How does a small protein hold on to a surface that is greasy in one place and charged in the next? That is the problem posed by this site on the FAD-dependent thymidylate synthase of Negativicutes, an enzyme that helps make a building block of DNA. One helix offers small and oily residues with an acid and a lysine among them. Beside it runs a strand whose backbone can still pair with a partner. The binder is a nanobody, a single antibody domain that reaches its target mainly through three loops, CDR1 to CDR3. Every structure and every binding effect described here is computed; none has been measured.

The target sequence: MIKLLSITPNYMEILQTAAGQCYQKNCPAGVIEHIIEAGHLSVLEHCSATFELDCSISVLLQITRHRHLSFTVQSSRGSELTSFYHTNNNALNVSLNEQMHNYSKLLASGGMSFEEAAYMLPKAAKYKLVVTGNFRAWFEYLPKRLCHRAQQEHQDIAAGIKTILAAEAPEIFNRNFMSCDHCSEWGCNFHV

The starting nanobody: QVQLQESGGGLEQPGGSLRLSCATSGVDVSIYNVGWYRQAPGKQRELVATFLKGGTEVYADFVEGRFTISRDNAKNTVYLQMNGLRPEDTAVYYCHAWREDRRTGSREEYWGQGTQVTVSS

Computed backbone of the complex, before any changes:
Amino acid sequence: MIKLLSITPNYMEILQTAAGQCYQKNCPAGVIEHIIEAGHLSVLEHCSATFELDCSISVLLQITRHRHLSFTVQSSRGSELTSFYHTNNNALNVSLNEQMHNYSKLLASGGMSFEEAAYMLPKAAKYKLVVTGNFRAWFEYLPKRLCHRAQQEHQDIAAGIKTILAAEAPEIFNRNFMSCDHCSEWGCNFHV
Amino acid sequence: QVQLQESGGGLEQPGGSLRLSCATSGVDVSIYNVGWYRQAPGKQRELVATFLKGGTEVYADFVEGRFTISRDNAKNTVYLQMNGLRPEDTAVYYCHAWREDRRTGSREEYWGQGTQVTVSS
């Protein structure tokens, strides 16, 4: 699940005004594309977007390494986790479901803390989080996690974030963030 | 020859419910991102919800937990369950299917003809 909680209203007016300070002149809407193409991404820092999402601990550890994003994460020490990332393997999904059920049964026994029971949680157990970034932070995040070298779950989350941002701020985010034709990654097996 | 056929639109009362269906043909629905946009008169087309091919559900903020998107791979169909309908939900609802070209990032996309949803005041 990915849900937009907020995005800067009137973002084009804000970005055009900020661009005007840099160029010391009145800037039309078309200048934003020029600024992006020239690599002047600091203008994008004046707008932001906030999402609510859930993801496995694996993706949580990955996304929280993006230093320009801000996070508030559901704690397994203070609340019960109730869902897991469903894989393409049915036998694994059956095992994950049983493991989540056994975790819930331990909590229901009444003698175990959330923190203690959390030792049972599989890596696929989902955490809810709120994440905020400015437009530059999202602009730089998307190519890193849309890349086919990223874990599939994280690619899907990045695709969902892009879907929302491209709908809400198309001038900024309705663009190609994937560029395997110009990739310099050594030994990549995903280039075609 | 990808085709998207919407159904389930109509007239409803405030607080009522509708279930929209988008039947896809010519492709396997599991390899596309499939979802819904809406356009009210005089407004721009806006995202409602998308079911990503990997199973992630994406919702616009105005949905506020009232709508649920789902996919049935066996029927090649995506559904939008709309509950707690409000007069401001009145719009033409379009099914949208898309995927990115892996090499270029260019978008392959398809639109349905739309189905009218009307919520009386």

Numbering simply counts along each chain. In the starting model, the binder's Leu47, Leu52 and Val58 rest on the target helix around Ala159, Gly160, Thr163, Ile164 and Ala167. Thr56 packs on the target's Ile2, while Glu57 and Tyr59 pair with Ile2 backbone to backbone. From CDR3, Glu100 forms a salt bridge with Lys162, Arg102 packs on His148 and Arg103 on Val192. This design is the first reference, and each mutant is compared with the best design so far.

## L52W + Y59A

What consequence would you predict for target engagement when L52W and Y59A arrive together? Probably weaker engagement, so the reference stays. Both positions are in CDR2. Leu52 packs on the target's Ala159, and Tyr59 pairs through its backbone with Ile2. The mutant has no reliable modelled placement, so its new contacts can't be read. Tryptophan may simply be too bulky for leucine's place, but the pair doesn't say which replacement hurts.

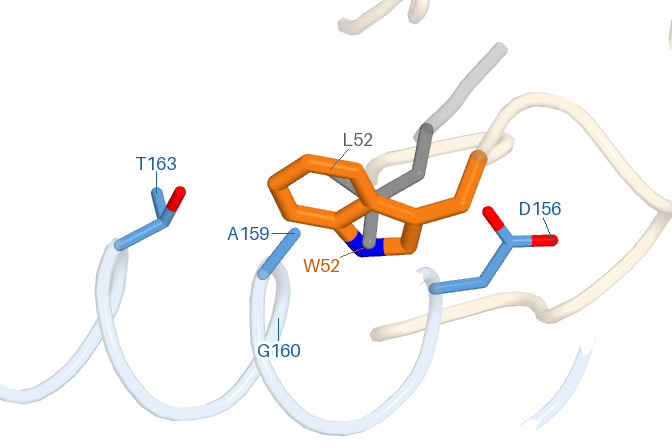
L52W beside the target's Asp156, Ala159, Gly160 and Thr163, with the old side chain gray, the new one orange and the target blue. Here and below, any dashes link polar atoms that lie close in one sampled model; only those that persist from model to model count as bonds in the text.

## Y32W + R102S

In terms of binding, is the mutant with Y32W in CDR1 and R102S in CDR3 an improvement or a regression? A predicted improvement, and it becomes the new reference. Residue 32 has no steady target contact before or after. Ser102 still packs on His148, as Arg102 did, with a smaller, uncharged side chain. Elsewhere, Leu52 now also packs on Asp156, and the backbone of Gly54 hydrogen-bonds to Tyr85 and Asp156, while Leu47 loses Ile164 and Ala167. Those gains may outweigh the losses, but neither replacement can claim the credit alone.

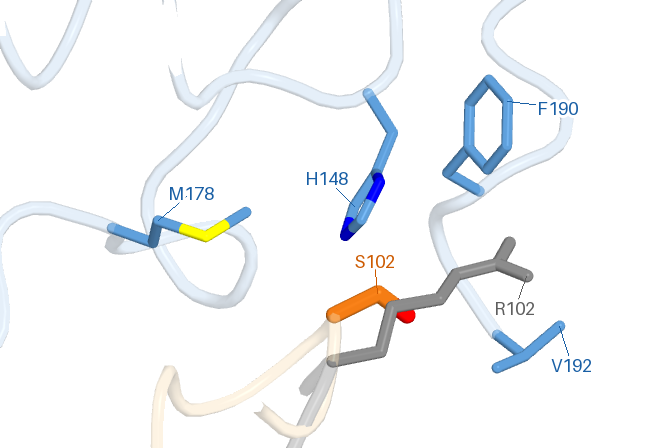
R102S near the target's His148, Met178, Phe190 and Val192.

## T56R + S102F

Would you keep T56R and S102F, or drop them? Drop them; predicted binding suffers. In the reference, Thr56 of CDR2 packs on Ile2 and Asp156 and hydrogen-bonds to Asp156, while Ser102 of CDR3 packs on His148. The mutant's pose is too uncertain to show what replaces these contacts. Arginine's charge might seem welcome beside an aspartate, yet its much greater size may be the problem. The shared trial leaves that open.

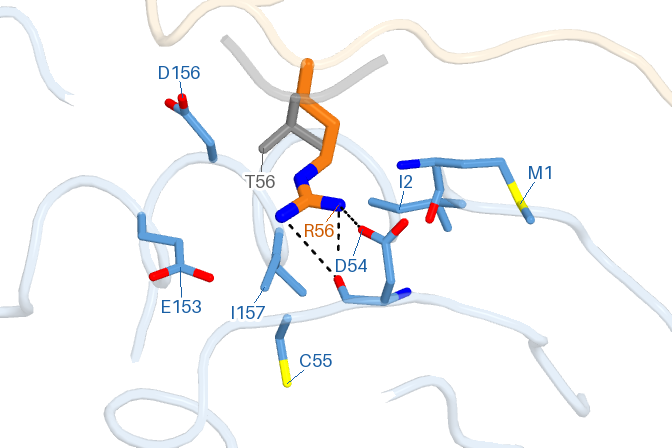
T56R among the target's Met1, Ile2, Asp54, Cys55, Glu153, Asp156 and Ile157.

## S102R + R103Y

How would you classify the effect of S102R + R103Y on interface affinity: enhancing, neutral or detrimental? Detrimental, by prediction, and the reference holds. Arg102, the starting residue restored, packs on His148 just as serine does. Next to it in CDR3, Arg103 had paired backbone to backbone with Cys180 and packed on Val192; Tyr103 only brushes Phe190, His191 and Val192. In CDR2, Leu52 and Gly54 also lose their contacts with Asp156, and Gly54 its bond to Tyr85. An aromatic ring apparently doesn't make up for what is lost, though the two replacements can't be separated.

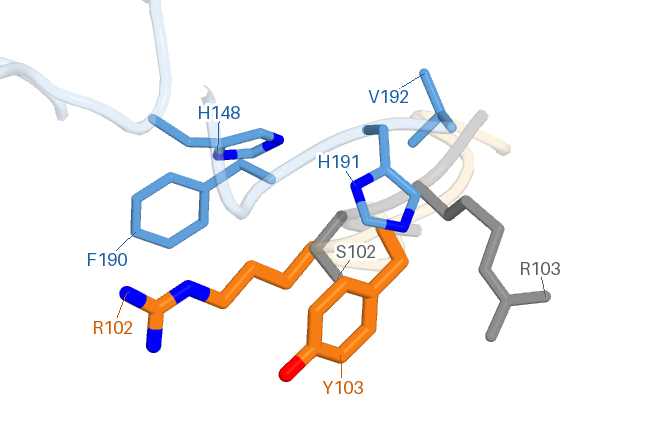
S102R and R103Y near the target's His148, Phe190, His191 and Val192, with the old binder laid onto the new pose.

## Y59M

Does Y59M, alone in CDR2, make this a weaker binder of the target? Yes, a weaker one, by prediction, and the reference is unchanged. Tyr59 packs on Met1 and pairs through its backbone with Ile2. Met59 keeps the backbone pairing but loses the packing, and Thr56 loses its hydrogen bond to Asp156. Since the replacement stands alone, the loss belongs to it. Methionine has neither the ring nor the hydroxyl of tyrosine, and the site seems to miss at least one of them.

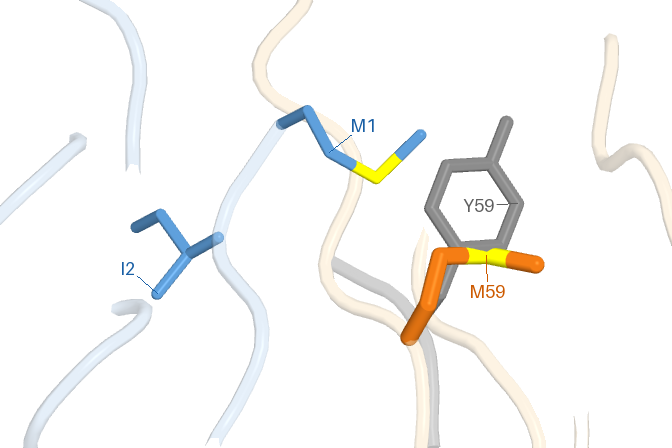
Y59M beside the target's Met1 and Ile2.

## V58E + S102R

What would you expect V58E in CDR2, joined by S102R in CDR3, to do to target engagement? Probably much weaker engagement; the reference stays. Val58 packs on the target's Ile2 and Ile164, an oily pocket of contact, and Ser102 on His148. No dependable pose emerges for the mutant. A likely reason is that glutamate brings a negative charge to a place where valine meets two isoleucines, though S102R may contribute.

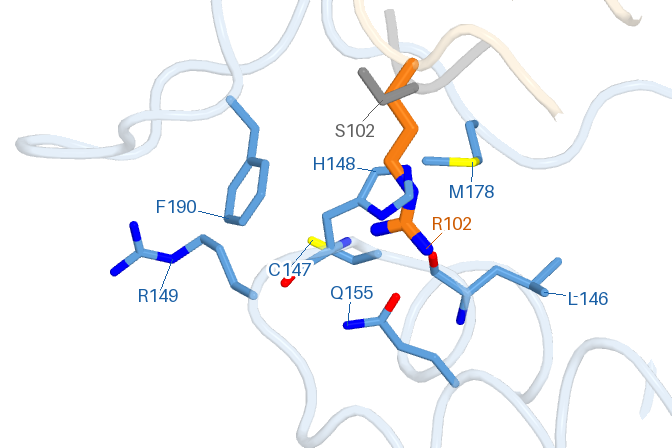
S102R near the target's Leu146, Cys147, His148, Arg149, Gln155, Met178 and Phe190, with the mutant laid onto the earlier design's pose.

## L52A + R103E

Is the mutant with L52A and R103E an improvement over the reference, or a regression? A large regression, as modelled. Leu52 in CDR2 packs on Asp156 and Ala159. Arg103 in CDR3 pairs its backbone with Cys180 and packs on Val192. Neither new residue can be placed with confidence. Alanine has little bulk with which to cover the helix, and that may matter here, but R103E also reverses a charge, so the blame remains shared.

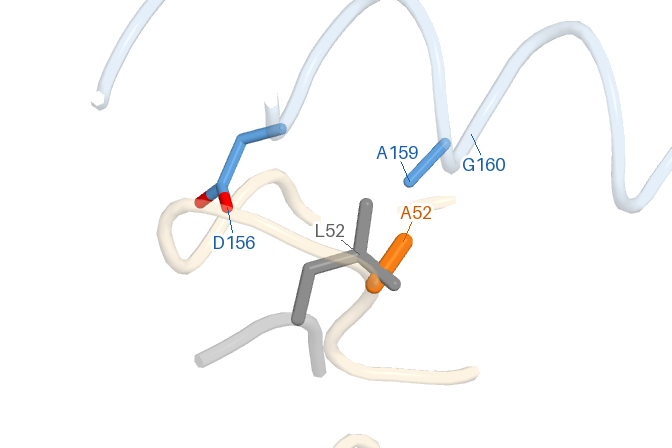
L52A over the target's Asp156, Ala159 and Gly160, with the mutant laid onto the earlier design's pose.

## Y59G + S102A

Keep Y59G and S102A, or drop them? Drop them; the predicted binding is weaker. Ala102 packs on His148 as Ser102 does. Gly59, with no side chain, makes only glancing contact with Ile2, Lys3 and Leu4 where Tyr59 had packed on Met1 and paired with Ile2. Arg103 does gain a salt bridge with Asp181 and packing on His191, but Leu52 and Gly54 lose Asp156, and Gly54 loses Tyr85. The new salt bridge evidently doesn't cover the losses.

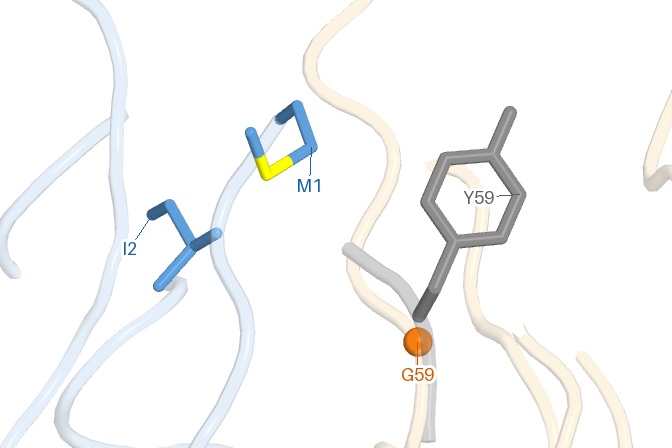
Y59G beside the target's Met1 and Ile2.

## L52A + E57G

Enhancing, neutral or detrimental: which describes L52A + E57G, both in CDR2? Strongly detrimental, the prediction says, so the reference remains. Leu52 packs on Asp156 and Ala159, while Glu57 pairs backbone to backbone with Ile2. The mutant's own contacts can't be read with any confidence. Again leucine's bulk is missing from the helix, which may explain part of the drop. How much comes from Gly57 is unknown.

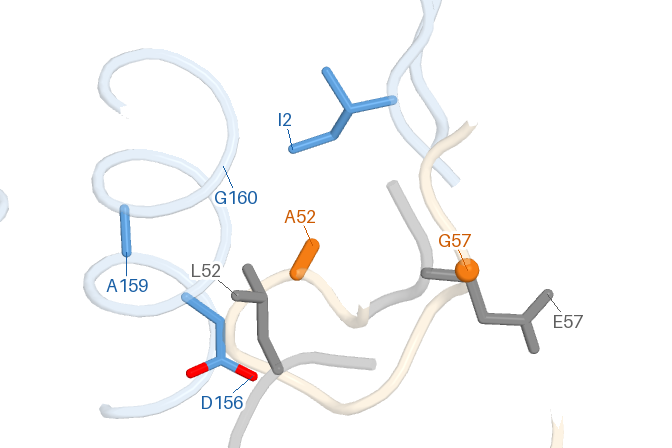
L52A and E57G near the target's Ile2, Asp156, Ala159 and Gly160, with the mutant laid onto the earlier design's pose.

## G55D + W98T

Might G55D in CDR2 and W98T in CDR3 make this a weaker binder? Yes, a far weaker one, as computed. The backbone of Gly55 hydrogen-bonds to the target's Asp156, and Trp98 lies only loosely against Ala159 and Thr163. No firm pose survives the change. Asp55 would put one negative charge close to another, and repulsion is a reasonable suspicion, though W98T also removes an aromatic ring.

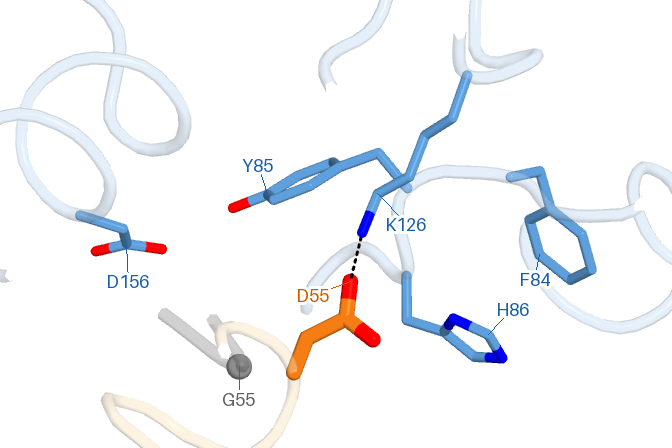
G55D near the target's Phe84, Tyr85, His86, Lys126 and Asp156.

## G54D + Y59F

What follows for target engagement from G54D and Y59F, two replacements in CDR2? Probably much weaker engagement, and the reference stands. Gly54 hydrogen-bonds through its backbone to Tyr85 and Asp156; Tyr59 packs on Met1 and pairs with Ile2. The model can't settle the mutant's pose. An aspartate facing Asp156 is again a plausible culprit. Phe59 keeps the ring and loses only the hydroxyl, but its own effect can't be isolated here.

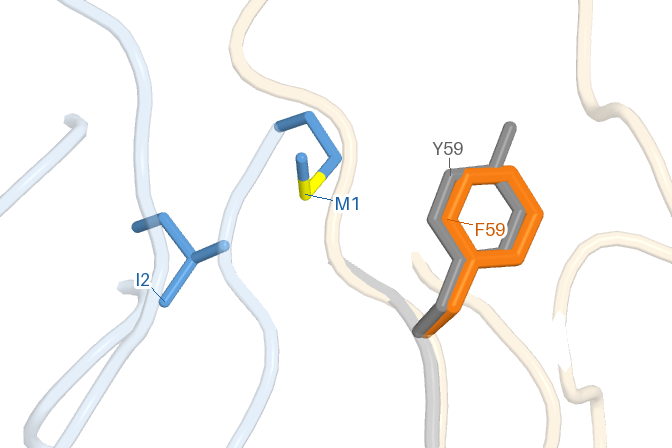
Y59F beside the target's Met1 and Ile2, with the mutant laid onto the earlier design's pose.

## G54S

Now the same glycine takes a different side chain: is G54S an improvement or a regression? A large predicted improvement, and the new reference. Ser54 packs on Asp156, although the backbone hydrogen bonds to Tyr85 and Asp156 disappear. Tyr59 gains packing on Lys3 and a backbone pairing with Leu4, and Leu47 regains Ala167. Against that, Leu52 and Thr56 lose contacts with Asp156, and Val58 loses Ile2. Serine is small, polar and uncharged, which may suit a place beside an acid. The contacts alone don't explain so large a gain.

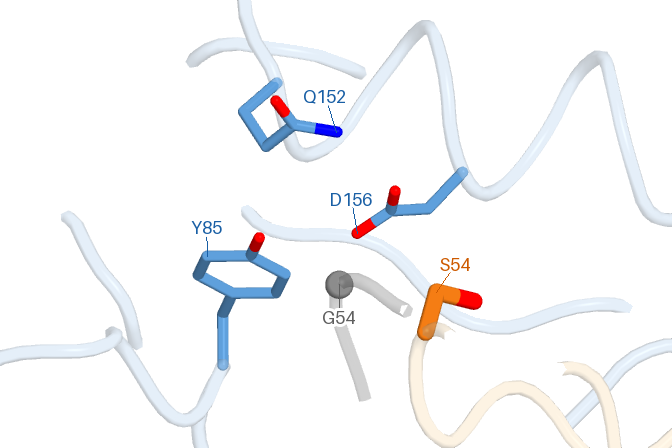
G54S near the target's Tyr85, Gln152 and Asp156.

## E57I

Would you keep E57I, a single replacement in CDR2, or drop it? Drop it; predicted binding suffers badly. Glu57 meets the target's Ile2 through its backbone, and an isoleucine has a backbone too. So why the large loss? The recorded contacts don't say, and the mutant has no trustworthy pose to consult. The swap of a charged side chain for an oily one evidently matters, but how it does so remains open.

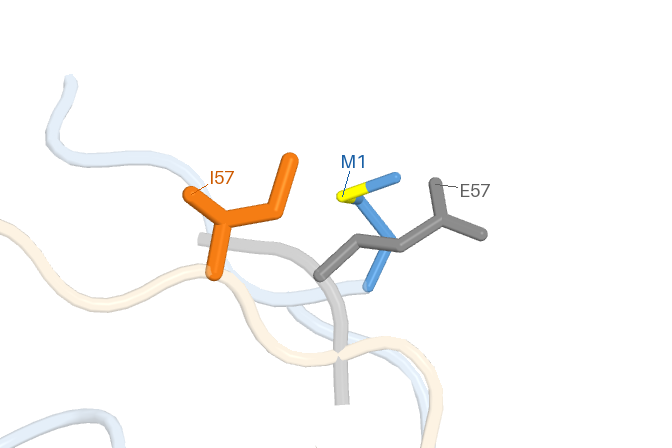
E57I near the target's Met1.

## T56R + E57Y

How would you class T56R + E57Y, neighbours in CDR2: enhancing, neutral or detrimental? Severely detrimental, by prediction; the reference is kept. Thr56 packs on Ile2, and Glu57 pairs with the same residue backbone to backbone. Neither contact can be confirmed in the mutant. Two compact or polar side chains give way to two much larger ones, and crowding is a fair guess, though the trial can't divide the damage between them.

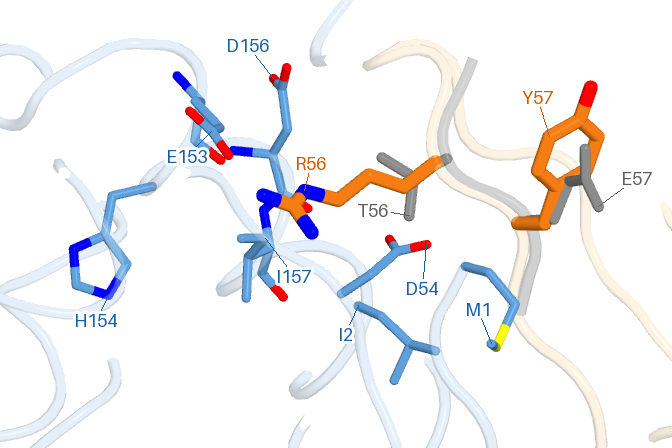
T56R and E57Y among the target's Met1, Ile2, Asp54, Glu153, His154, Asp156 and Ile157, with the mutant laid onto the earlier design's pose.

## Y59S + S102P

Is the binder weaker with Y59S and S102P? Yes, much weaker, as modelled. In this reference Tyr59 packs on Met1 and Lys3 and pairs through its backbone with Ile2 and Leu4, whereas Ser102 has no steady contact with the target. The mutant's placement is unreliable. Serine is polar like tyrosine but far smaller, so lost packing is the likelier complaint, with Pro102 a possible accomplice.

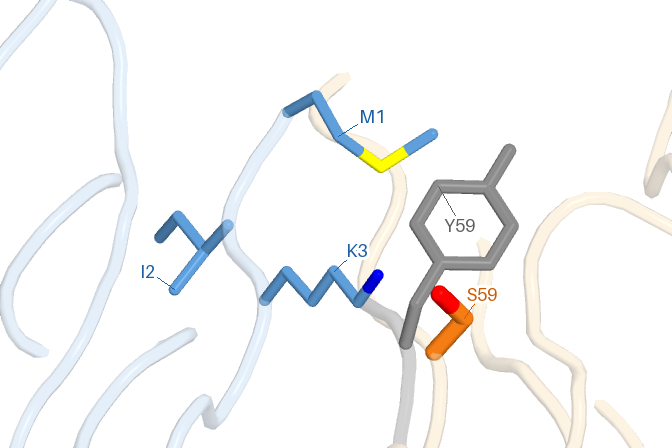
Y59S beside the target's Met1, Ile2 and Lys3.

## S54Y + V58I

What do S54Y and V58I, both in CDR2, do to target engagement? They probably weaken it, so the reference stays. Yet look at the contacts: Tyr54 packs on Gln152, Gln155 and Asp156, and its backbone hydrogen-bonds to Tyr85 and Asp156. Ile58 keeps Gly160 and Ile164 and adds Thr163. The cost appears elsewhere, as Tyr59 loses Lys3 and Leu4 and Leu47 loses Ala167. Perhaps the larger side chains gain locally at the expense of the strand.

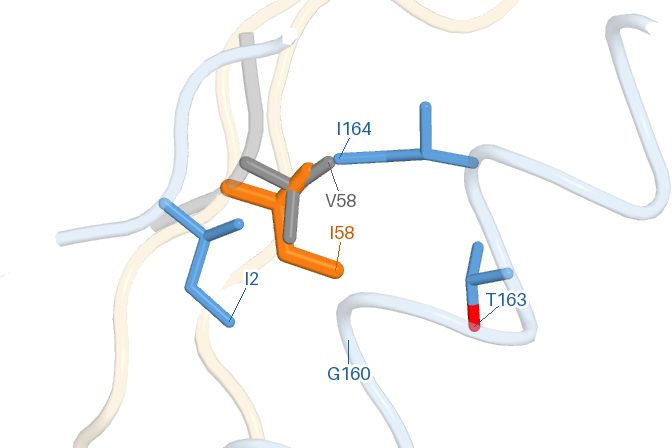
V58I near the target's Ile2, Gly160, Thr163 and Ile164.

## W98F + E108T

Does the mutant with W98F and E108T, both in CDR3, improve on the reference or fall short? It improves on it, by prediction, and takes its place. Trp98 only grazes Thr163; Phe98 packs on it properly. Leu47 also picks up Ile164. Residue 108 has no steady target contact before or after. A smaller aromatic ring may fit this part of the helix better, but the two replacements come together, so the credit is shared.

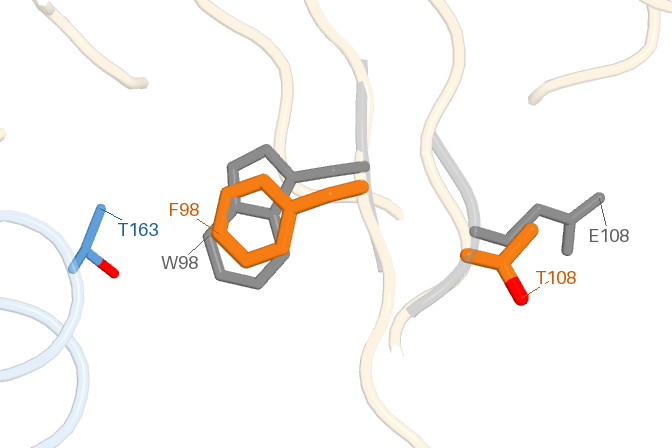
W98F and E108T, with the target's Thr163.

## What the site asks for

The best design overall is this one, carrying Y32W, R102S, G54S, W98F and E108T, and its predicted binding is far better than that of the starting nanobody.

The final sequence: QVQLQESGGGLEQPGGSLRLSCATSGVDVSIWNVGWYRQAPGKQRELVATFLKSGTEVYADFVEGRFTISRDNAKNTVYLQMNGLRPEDTAVYYCHAFREDSRTGSRTEYWGQGTQVTVSS

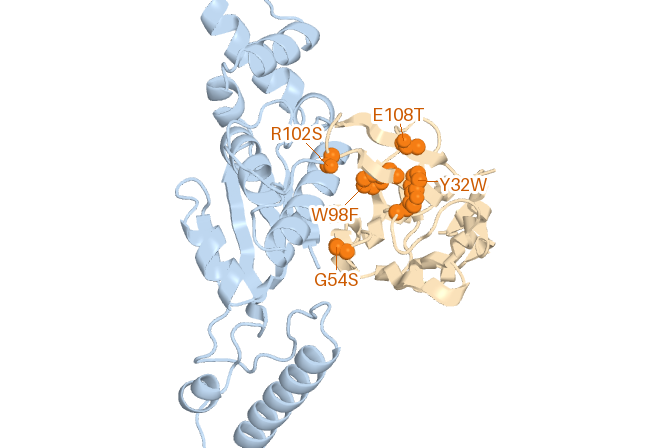
The whole final complex, target pale blue and binder pale orange, with the side chains that differ from the start as orange spheres.

So what do the predictions favor? Against the helix, oily side chains of moderate size: Leu47, Leu52 and Val58, joined by Phe98. Alanine and tryptophan at 52 and glutamate at 58 appear only in losing pairs. Beside Asp156, position 54 favors a small, uncharged serine, the clearest single gain; aspartate at 54 or 55 loses, though always in company.

Along the strand, tyrosine is the choice at 59. Methionine fails there alone, and alanine, glycine, phenylalanine and serine fail in pairs. Glu57 is best left as it is, since isoleucine alone is costly, even if the contacts don't show why. Thr56 seems better than arginine, which loses in both of its pairs.

In CDR3, Glu100 answers Lys162 with opposite charge and is never varied. Arg103 packs on Val192, and both of its replacements sit in losing pairs. Serine at 102 belongs to a winning pair, but its own share is unknown. Above all, avoid adding negative charge near Asp156 or the isoleucines, and don't judge a replacement by its local contacts alone: a larger side chain can gain neighbours while the predicted binding falls.